Mutating a minibinder against an SgcJ/EcaC family oxidoreductase

The target was a bacterial SgcJ/EcaC family oxidoreductase: MRHTDRIATGILASLLFIPGAVSGQAGMYGKEKDKLSRQAQMYEIAVRQGVNATLTEWREAWERDDAEALSRLYLEDATLYTETATIQGRDAIAEYFRRVLPLRSGRRSLPVSFDASGVLAFQVEETTVEFAEGEGRPRIRTQRELLVLRQQWDERWLIQSQHTTGIEDEAAR

The starting binder was: MTLEEFIREVRSILRSPRSTPERASSVVDLYLRAKREGAIDDPEVRAIVFLVVIEAFKRLGEEAARR

Structure prediction before any mutation:
């Protein structure tokens, strides 16, 4: 049985880097496994600290209505995907935040999941944003945010892409 | 779930007629399910699964750019 390329159809073919990782070359020696596991744990701690620093800056910029500071936490070619729009590039993301920041009155985030490998990481948050709508009660949007981050040459982590979707039907709460 | 099942489910999600962020969110849900079930407790399996997830996000971005 060949384990290299029996998967040759559609989108799975574009995921081919995985078959190479599954070859017999992925096997580890006993004591080497323990060393690599410890190194992986230390790596994850360092990455989490770096990503958290970026997300802290993000939250602070959001709280002070600073769209320009927010946009600088994104890669120049970063993309923000919502259910209704694709916002491509740092300049467009800054413009998006200039439109959104005046409309909101509150935001809360809860981290849900995090993982990283190499220079890439993802963080999932569940976010509630409140928007002021005249004299009525604030409109509340609960959403899931997936952030994909990439480490830069100076070791800072910047947002490469962001995917925002509603969490279930909020009206069904 | 097995690694093969995970890859199969990712492929199904990517082919579905949902929006880019909805499909990305579904891939994350699948990853979190695998994590809860202990299917990626092995660091070697976890590394492979993580790369599948990241490649799925890349493919979704490339699709969006072509539109």
């Amino acid at each position: 049985m060949r384990h290299t390329d029996r998967i040759a159809t559609g989108i799975l073919a574009s995921l081919l880097f995985i078959p190479g990782a599954v070859s017999g070359q992925a096997g580890m020696y006993g004591k080497e496994k323990d060393k690599l596991s410890r190194q992986a744990q230390m790596y994850e701690i360092a990455v989490r600290q770096g990503v958290n620093a970026t997300l802290t800056e993000w939250r602070e910029a959001w709280e002070r209505d600073d769209a320009e500071a927010l946009s600088r936490l994104y890669l120049e070619d970063a993309t923000l995907y919502t259910e209704t729009a694709t916002i491509q590039g740092r300049d467009a993301i800054a413009e998006y935040f200039r439109r959104v920041l005046p409309l909101r009155s509150g935001r809360r985030s809860l981290p849900v999941s995090f993982d990283a490998s190499g220079v890439l990481a993802f963080q999932v948050e569940e976010t509630t944003v409140e928007f002021a709508e005249g004299e009525g009660r604030p409109r509340i949007r609960t959403q899931r945010e997936l952030l994909v981050l990439r480490q830069q040459w100076d070791e800072r982590w910047l947002i490469q892409s962001q995917h925002t979707t509603g969490i279930e039907d909020e009206a069904a709460r | 779930m097995t690694l093969e099942e995970f890859i199969r489910e990712v492929r199904s999600i990517l082919r579905s007629p949902r929006s880019t962020p909805e499909r990305a969110s579904s891939v994350v849900d699948l990853y979190l399910r695998a994590k809860r079930e202990g299917a990626i407790d092995d660091p070697e399996v976890r590394a492979i699964v993580f790369l599948v997830v990241i490649e799925a996000f890349k493919r979704l971005g490339e699709e969006a750019a072509r539109r």

All structures and changes in binding described here were predicted computationally, and none was confirmed by measurement.

The first variant, D29E/R46N, was a large predicted regression from the starting binder. The binder's Asp29 had formed a salt bridge with target Arg144, and its Arg46 with target Glu44 and Asp115. The mutations lengthened one charged side chain and neutralized the other. No reliable complex emerged, so their effects could not be separated.

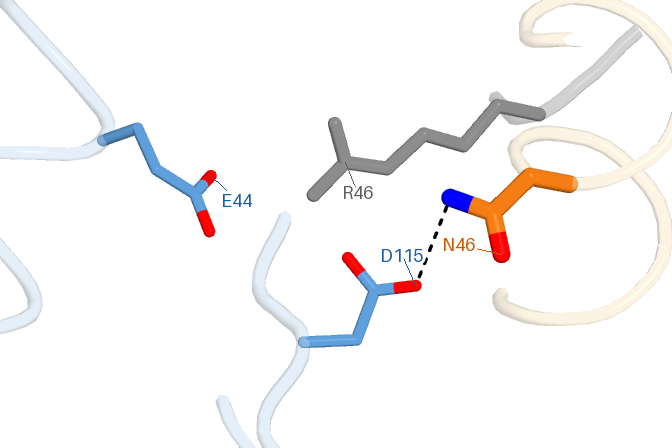
R46N beside target Glu44 and Asp115, with the old side chain in gray, the new one in orange and target residues in blue. Throughout, dashed lines are the polar contacts of just the one model drawn; some don't hold up in repeat predictions, and the text doesn't count them.

D29S/R46Q seemed, in the model, to bind less strongly than the starting design. Binder Ser29 hydrogen-bonded to target Arg144 and binder Gln46 to target Asp115, while binder Ser25 lost its bond to Arg144. Neutral hydrogen bonds were probably a poor substitute for pairing opposite charges.

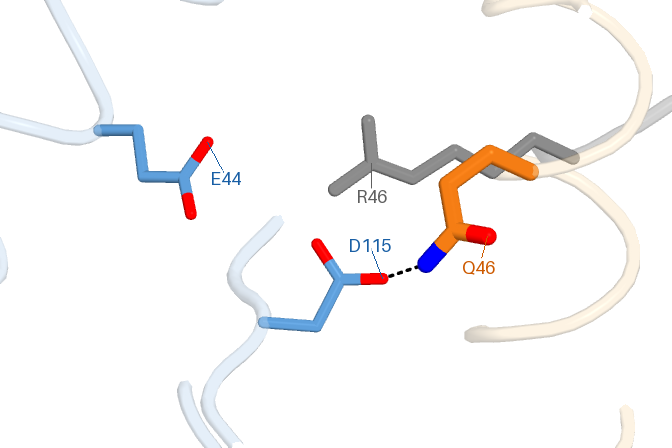
R46Q with target Glu44 and Asp115.

With S19T/L32E, the complex was expected to form more readily, and this variant became the incumbent. On the binder's second helix, Leu32 had only grazed target Val112 and Ser113. Glu32 rested against Ser113 and hydrogen-bonded to it, a plausible benefit of offering a polar partner. Loop position 19 made no lasting contact either way, though the pose shifted and binder Phe57 reached target Phe122.

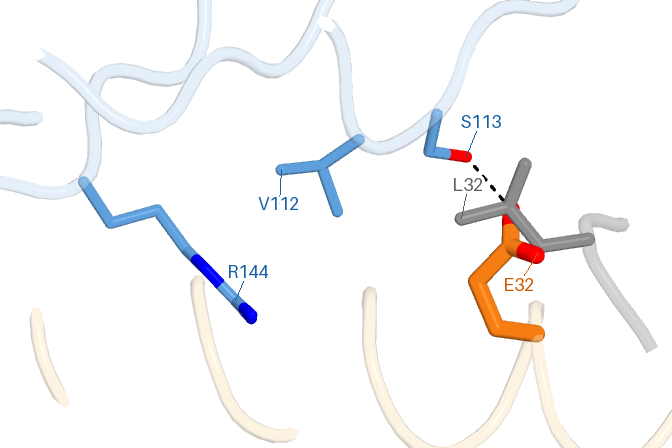
L32E with target Val112, Ser113 and Arg144.

R46I/F50Y marked a steep predicted decline from the incumbent. In the binder's third helix, Phe50 had lain across target Asp115 to Ser117 and Leu120 to Phe122. The variant added a hydroxyl to that ring and removed the charge that paired with Asp115. Either could explain why no dependable pose was found.

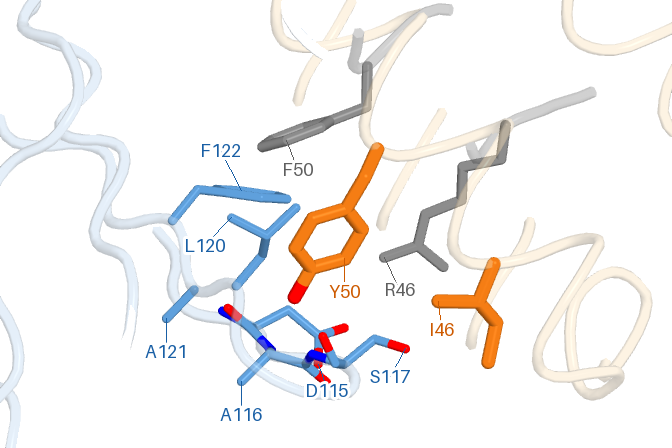
F50Y and R46I with target Asp115, Ala116, Ser117, Leu120, Ala121 and Phe122.

T19I/D29T appeared to bind far less strongly in the prediction. Binder Thr29 offered target Arg144 a hydrogen bond in place of the salt bridge, and Ile19 found no stable partner. The binder shifted, meeting target Ile11 and Leu12 while its Phe57 left target Phe122. Losing the charge at 29 was again a likely contributor.

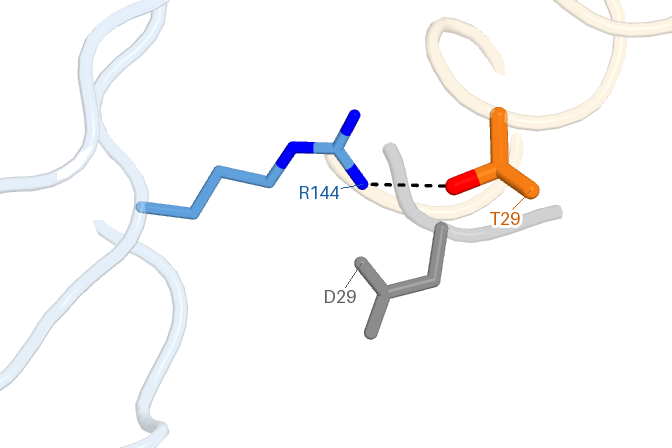
D29T with target Arg144.

After E22Q/S25N, the complex was predicted to form more readily, giving a new incumbent. Like the serine before it, binder Asn25 hydrogen-bonded to target Arg144, but its longer amide also reached the backbone of target His163. Binder Gln22 touched target Thr165, where the glutamate had made no lasting contact. Together these may have secured the start of the second helix.

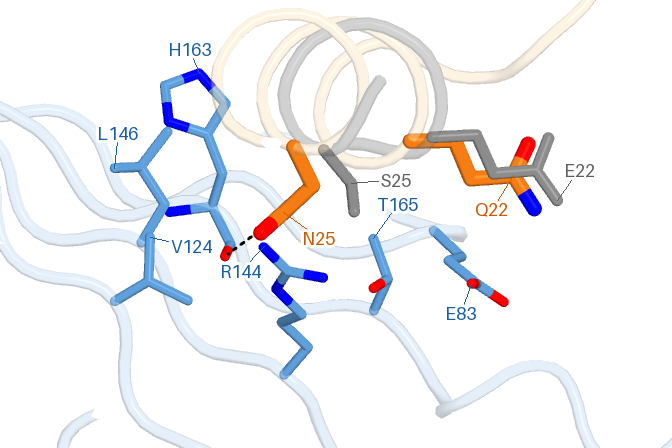
S25N and E22Q with target Glu83, Val124, Arg144, Leu146, His163 and Thr165.

I7K/L51H was a computed improvement and was carried forward. Neither position, in the binder's first and third helices respectively, held a steady contact with the target before or after. The pose moved, bringing binder Gln22 against target Glu83 and easing binder Asn25 off target Arg144, but the contacts did not clearly explain the gain.

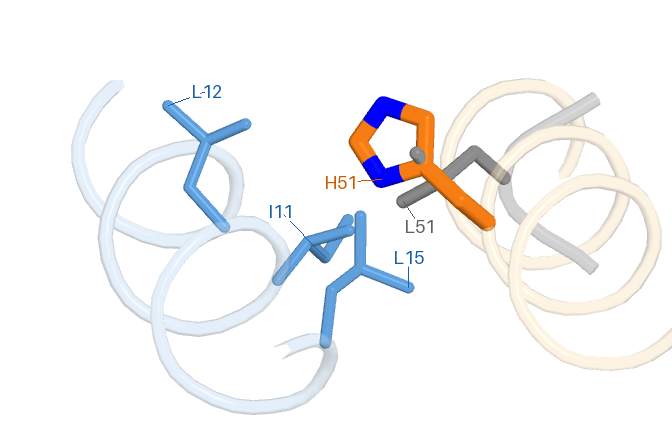
L51H with target Ile11, Leu12 and Leu15.

P21V/V28A looked much weaker than the incumbent in the model. Binder Pro21 had nestled among target Tyr81 to Glu83 and His163 to Thr165, and valine covered only part of that patch. Binder Val28 had met target Phe122, Val124 and Leu146, whereas alanine scarcely reached the latter two. Poorer fit at both sites probably mattered, and the binder also lost its hydrogen bond to His163 and salt bridge to Asp115.

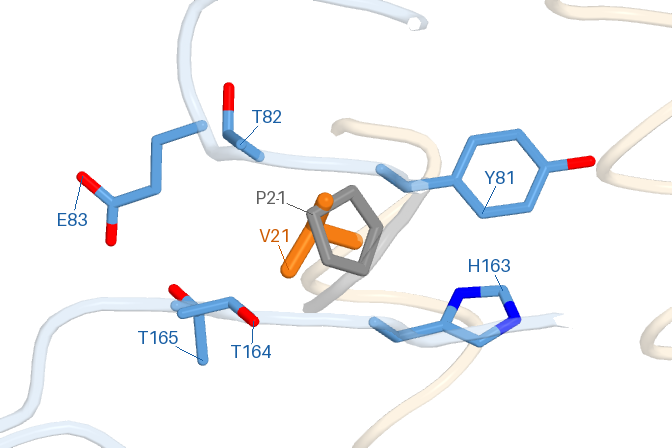
P21V with target Tyr81, Thr82, Glu83, His163, Thr164 and Thr165.

With T19H/H51M, the complex was expected to form less readily. Binder His19 leaned on target Glu83 and hydrogen-bonded to its backbone, where threonine had only brushed it. Binder Met51, like the histidine, made no lasting contact. The contacts left this decline unexplained: an added hydrogen bond did not guarantee a better design.

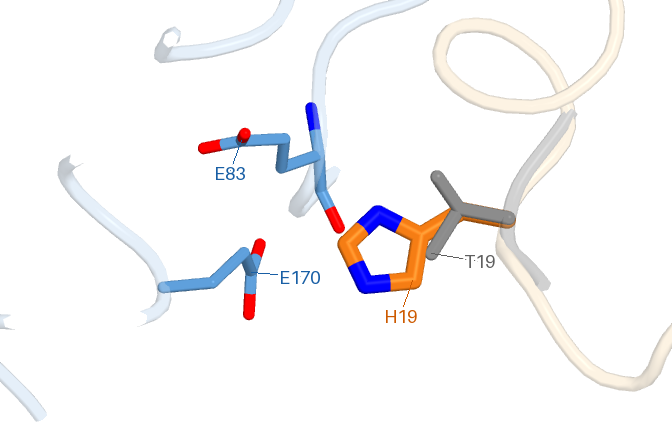
T19H with target Glu83 and Glu170.

F50I/H51R was a large predicted step down. Binder Ile50 kept most of the phenylalanine's partners but lost target Leu120, and Arg51 found none. As the pose changed, binder Pro21 and Asn25 let go of target His163, with Asn25 bonding to Arg144 instead. That rearrangement may have contributed, but neither mutation could be singled out.

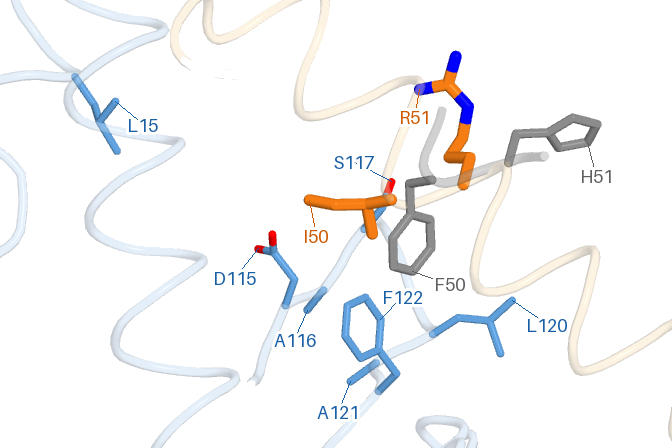
F50I and H51R with target Leu15, Asp115, Ala116, Ser117, Leu120, Ala121 and Phe122.

E55W/G61V seemed to bind far more weakly in the model. Position 55 of the binder had no steady partner either way. Binder Gly61 had skimmed target Tyr81, while Val61 pressed against Tyr81, Thr82, His163 and Thr165. The added bulk probably crowded the patch used by binder Pro21, which lost Tyr81, and binder Asn25 lost its bond to His163.

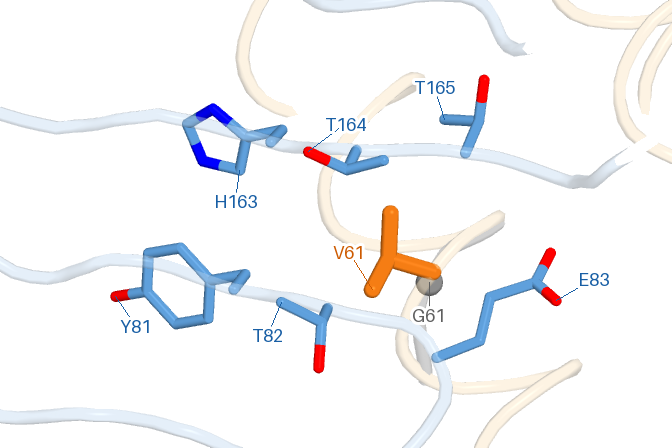
G61V with target Tyr81, Thr82, Glu83, His163, Thr164 and Thr165, with the old binder laid onto the new pose.

Given A24V/N25F, the complex was predicted to form much less readily. Binder Ala24 had sat against target His163, and Asn25 had bonded to its backbone. Val24 merely grazed target Leu146, while Phe25, unable to make that side-chain bond, lay on target Val124 and Arg144 to Leu146. The larger residues apparently displaced the helix, since binder Thr20 and Pro21 both left target Tyr81.

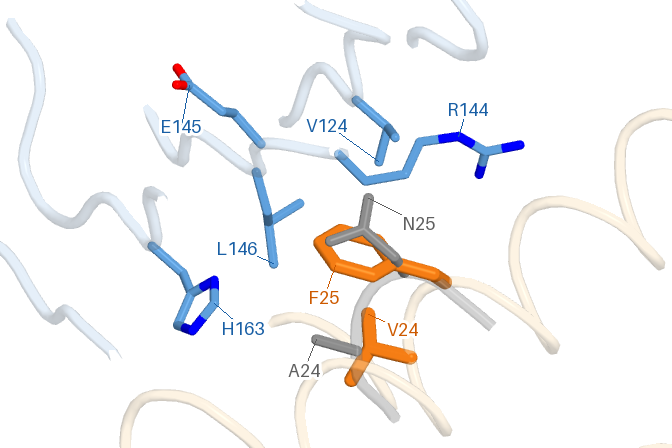
N25F and A24V with target Val124, Arg144, Glu145, Leu146 and His163, with the old binder laid onto the new pose.

N25A/F57V was a major computed regression. Binder Ala25 could not make the hydrogen bond to target His163 and hardly reached Arg144. Binder Phe57 had spanned target Phe122, Leu146 and Val148, but valine retained only Leu146. A polar anchor and hydrophobic coverage disappeared together, and both may have counted.

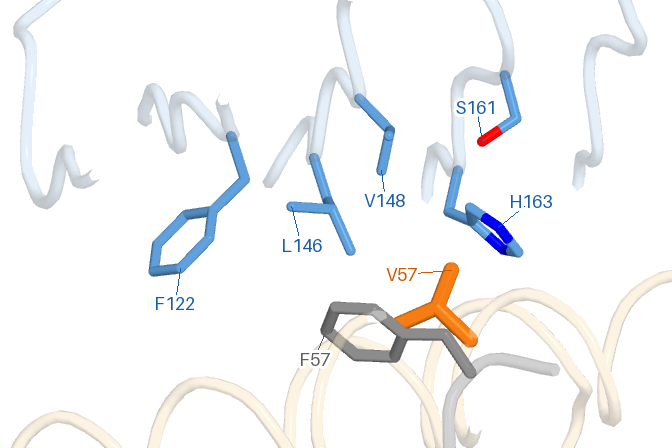
F57V with target Phe122, Leu146, Val148, Ser161 and His163.

E32P/R66K was modelled as binding less strongly than the incumbent. Binder Pro32 gave up the glutamate's hydrogen bond and contact with target Ser113, and binder Val53 left target Phe122. Proline may also have strained the helix. Position 66 of the binder had no lasting contact before or after, making position 32 the likelier cause.

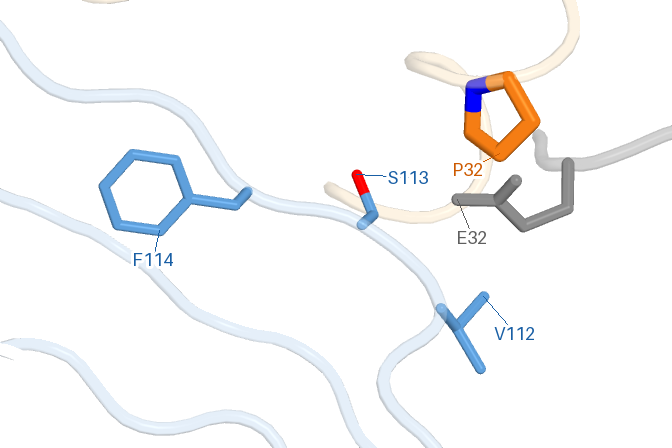
E32P with target Val112, Ser113 and Phe114.

With E32A/F50Y, the complex was expected to form far less readily. No credible pose emerged. Binder Ala32 lacked a group to bond with target Ser113, and Tyr50 again brought a hydroxyl to the patch around target Ala116 and Leu120. Both tyrosine variants lost a reliable pose, suggesting a poor fit, although it was never tested alone.

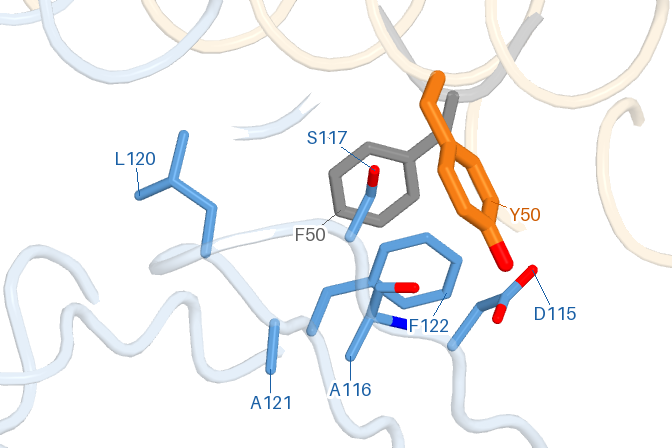
F50Y with target Asp115, Ala116, Ser117, Leu120, Ala121 and Phe122, with the variant laid onto the earlier design's pose.

F50V/I54L brought essentially no predicted change, and the incumbent stayed. Binder Val50 kept target Asp115 to Ser117 but lost Leu120 and Phe122. Binder Leu54 held Leu120, as isoleucine had, and added Phe122, possibly compensating for the missing ring. Binder Asn25 also traded target His163 for Arg144, so that backbone bond was apparently not indispensable.

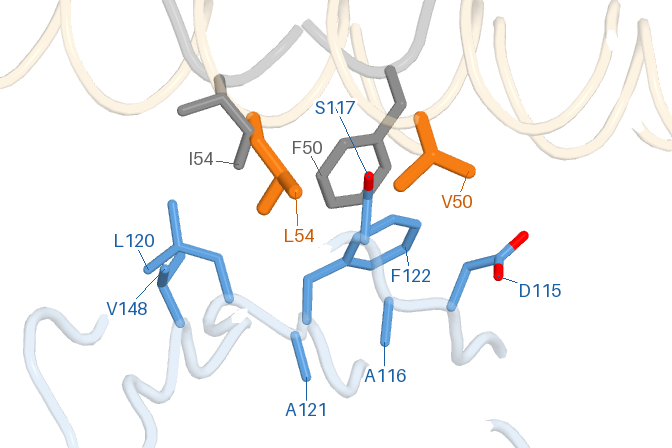
F50V and I54L with target Asp115, Ala116, Ser117, Leu120, Ala121, Phe122 and Val148.

The best design combined S19T/L32E, E22Q/S25N and I7K/L51H. It had a confidently modelled interface and was predicted to bind far better than the starting binder.

Its sequence was: MTLEEFKREVRSILRSPRTTPQRANSVVDLYERAKREGAIDDPEVRAIVFHVVIEAFKRLGEEAARR

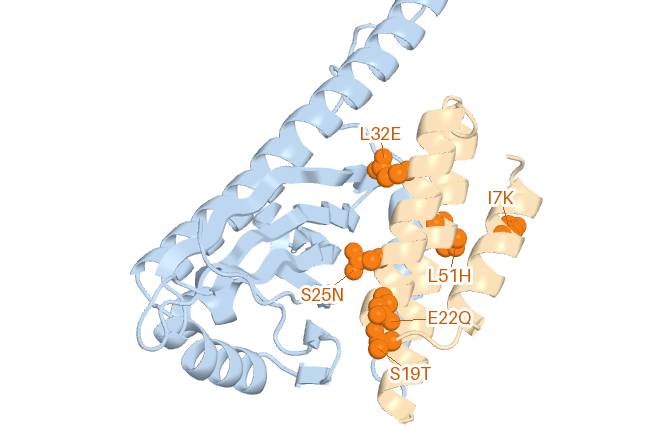
The whole final complex, with the target in pale blue, the binder in pale orange and side chains that differ from the start as orange spheres.

For this target, the predictions favored a hydrophobic center with charged and polar partners around it, although paired mutations left individual contributions uncertain. The binder's Val28 and Phe57 covered target Phe122 and Leu146, while its Phe50 and Ile54 met Leu120. Valine at 50 was tolerated alongside leucine at 54. Binder Pro21 fitted between target Tyr81 and Thr165, with small residues preferred nearby at 24 and 61.

Among the polar positions, the predictions favored binder Asp29 opposite target Arg144, Arg46 opposite Glu44 and Asp115, and Glu32 opposite Ser113. They also favored a small amide at 25, within reach of target His163 or Arg144, paired with glutamine at 22. Binder Tyr31, never varied, hydrogen-bonded to target Asp115. The changes they argued against were neutralizing the salt bridges, shrinking 28 or 57, adding bulk at 24 or 61, and placing a nonpolar residue at 25, proline at 32 or tyrosine at 50.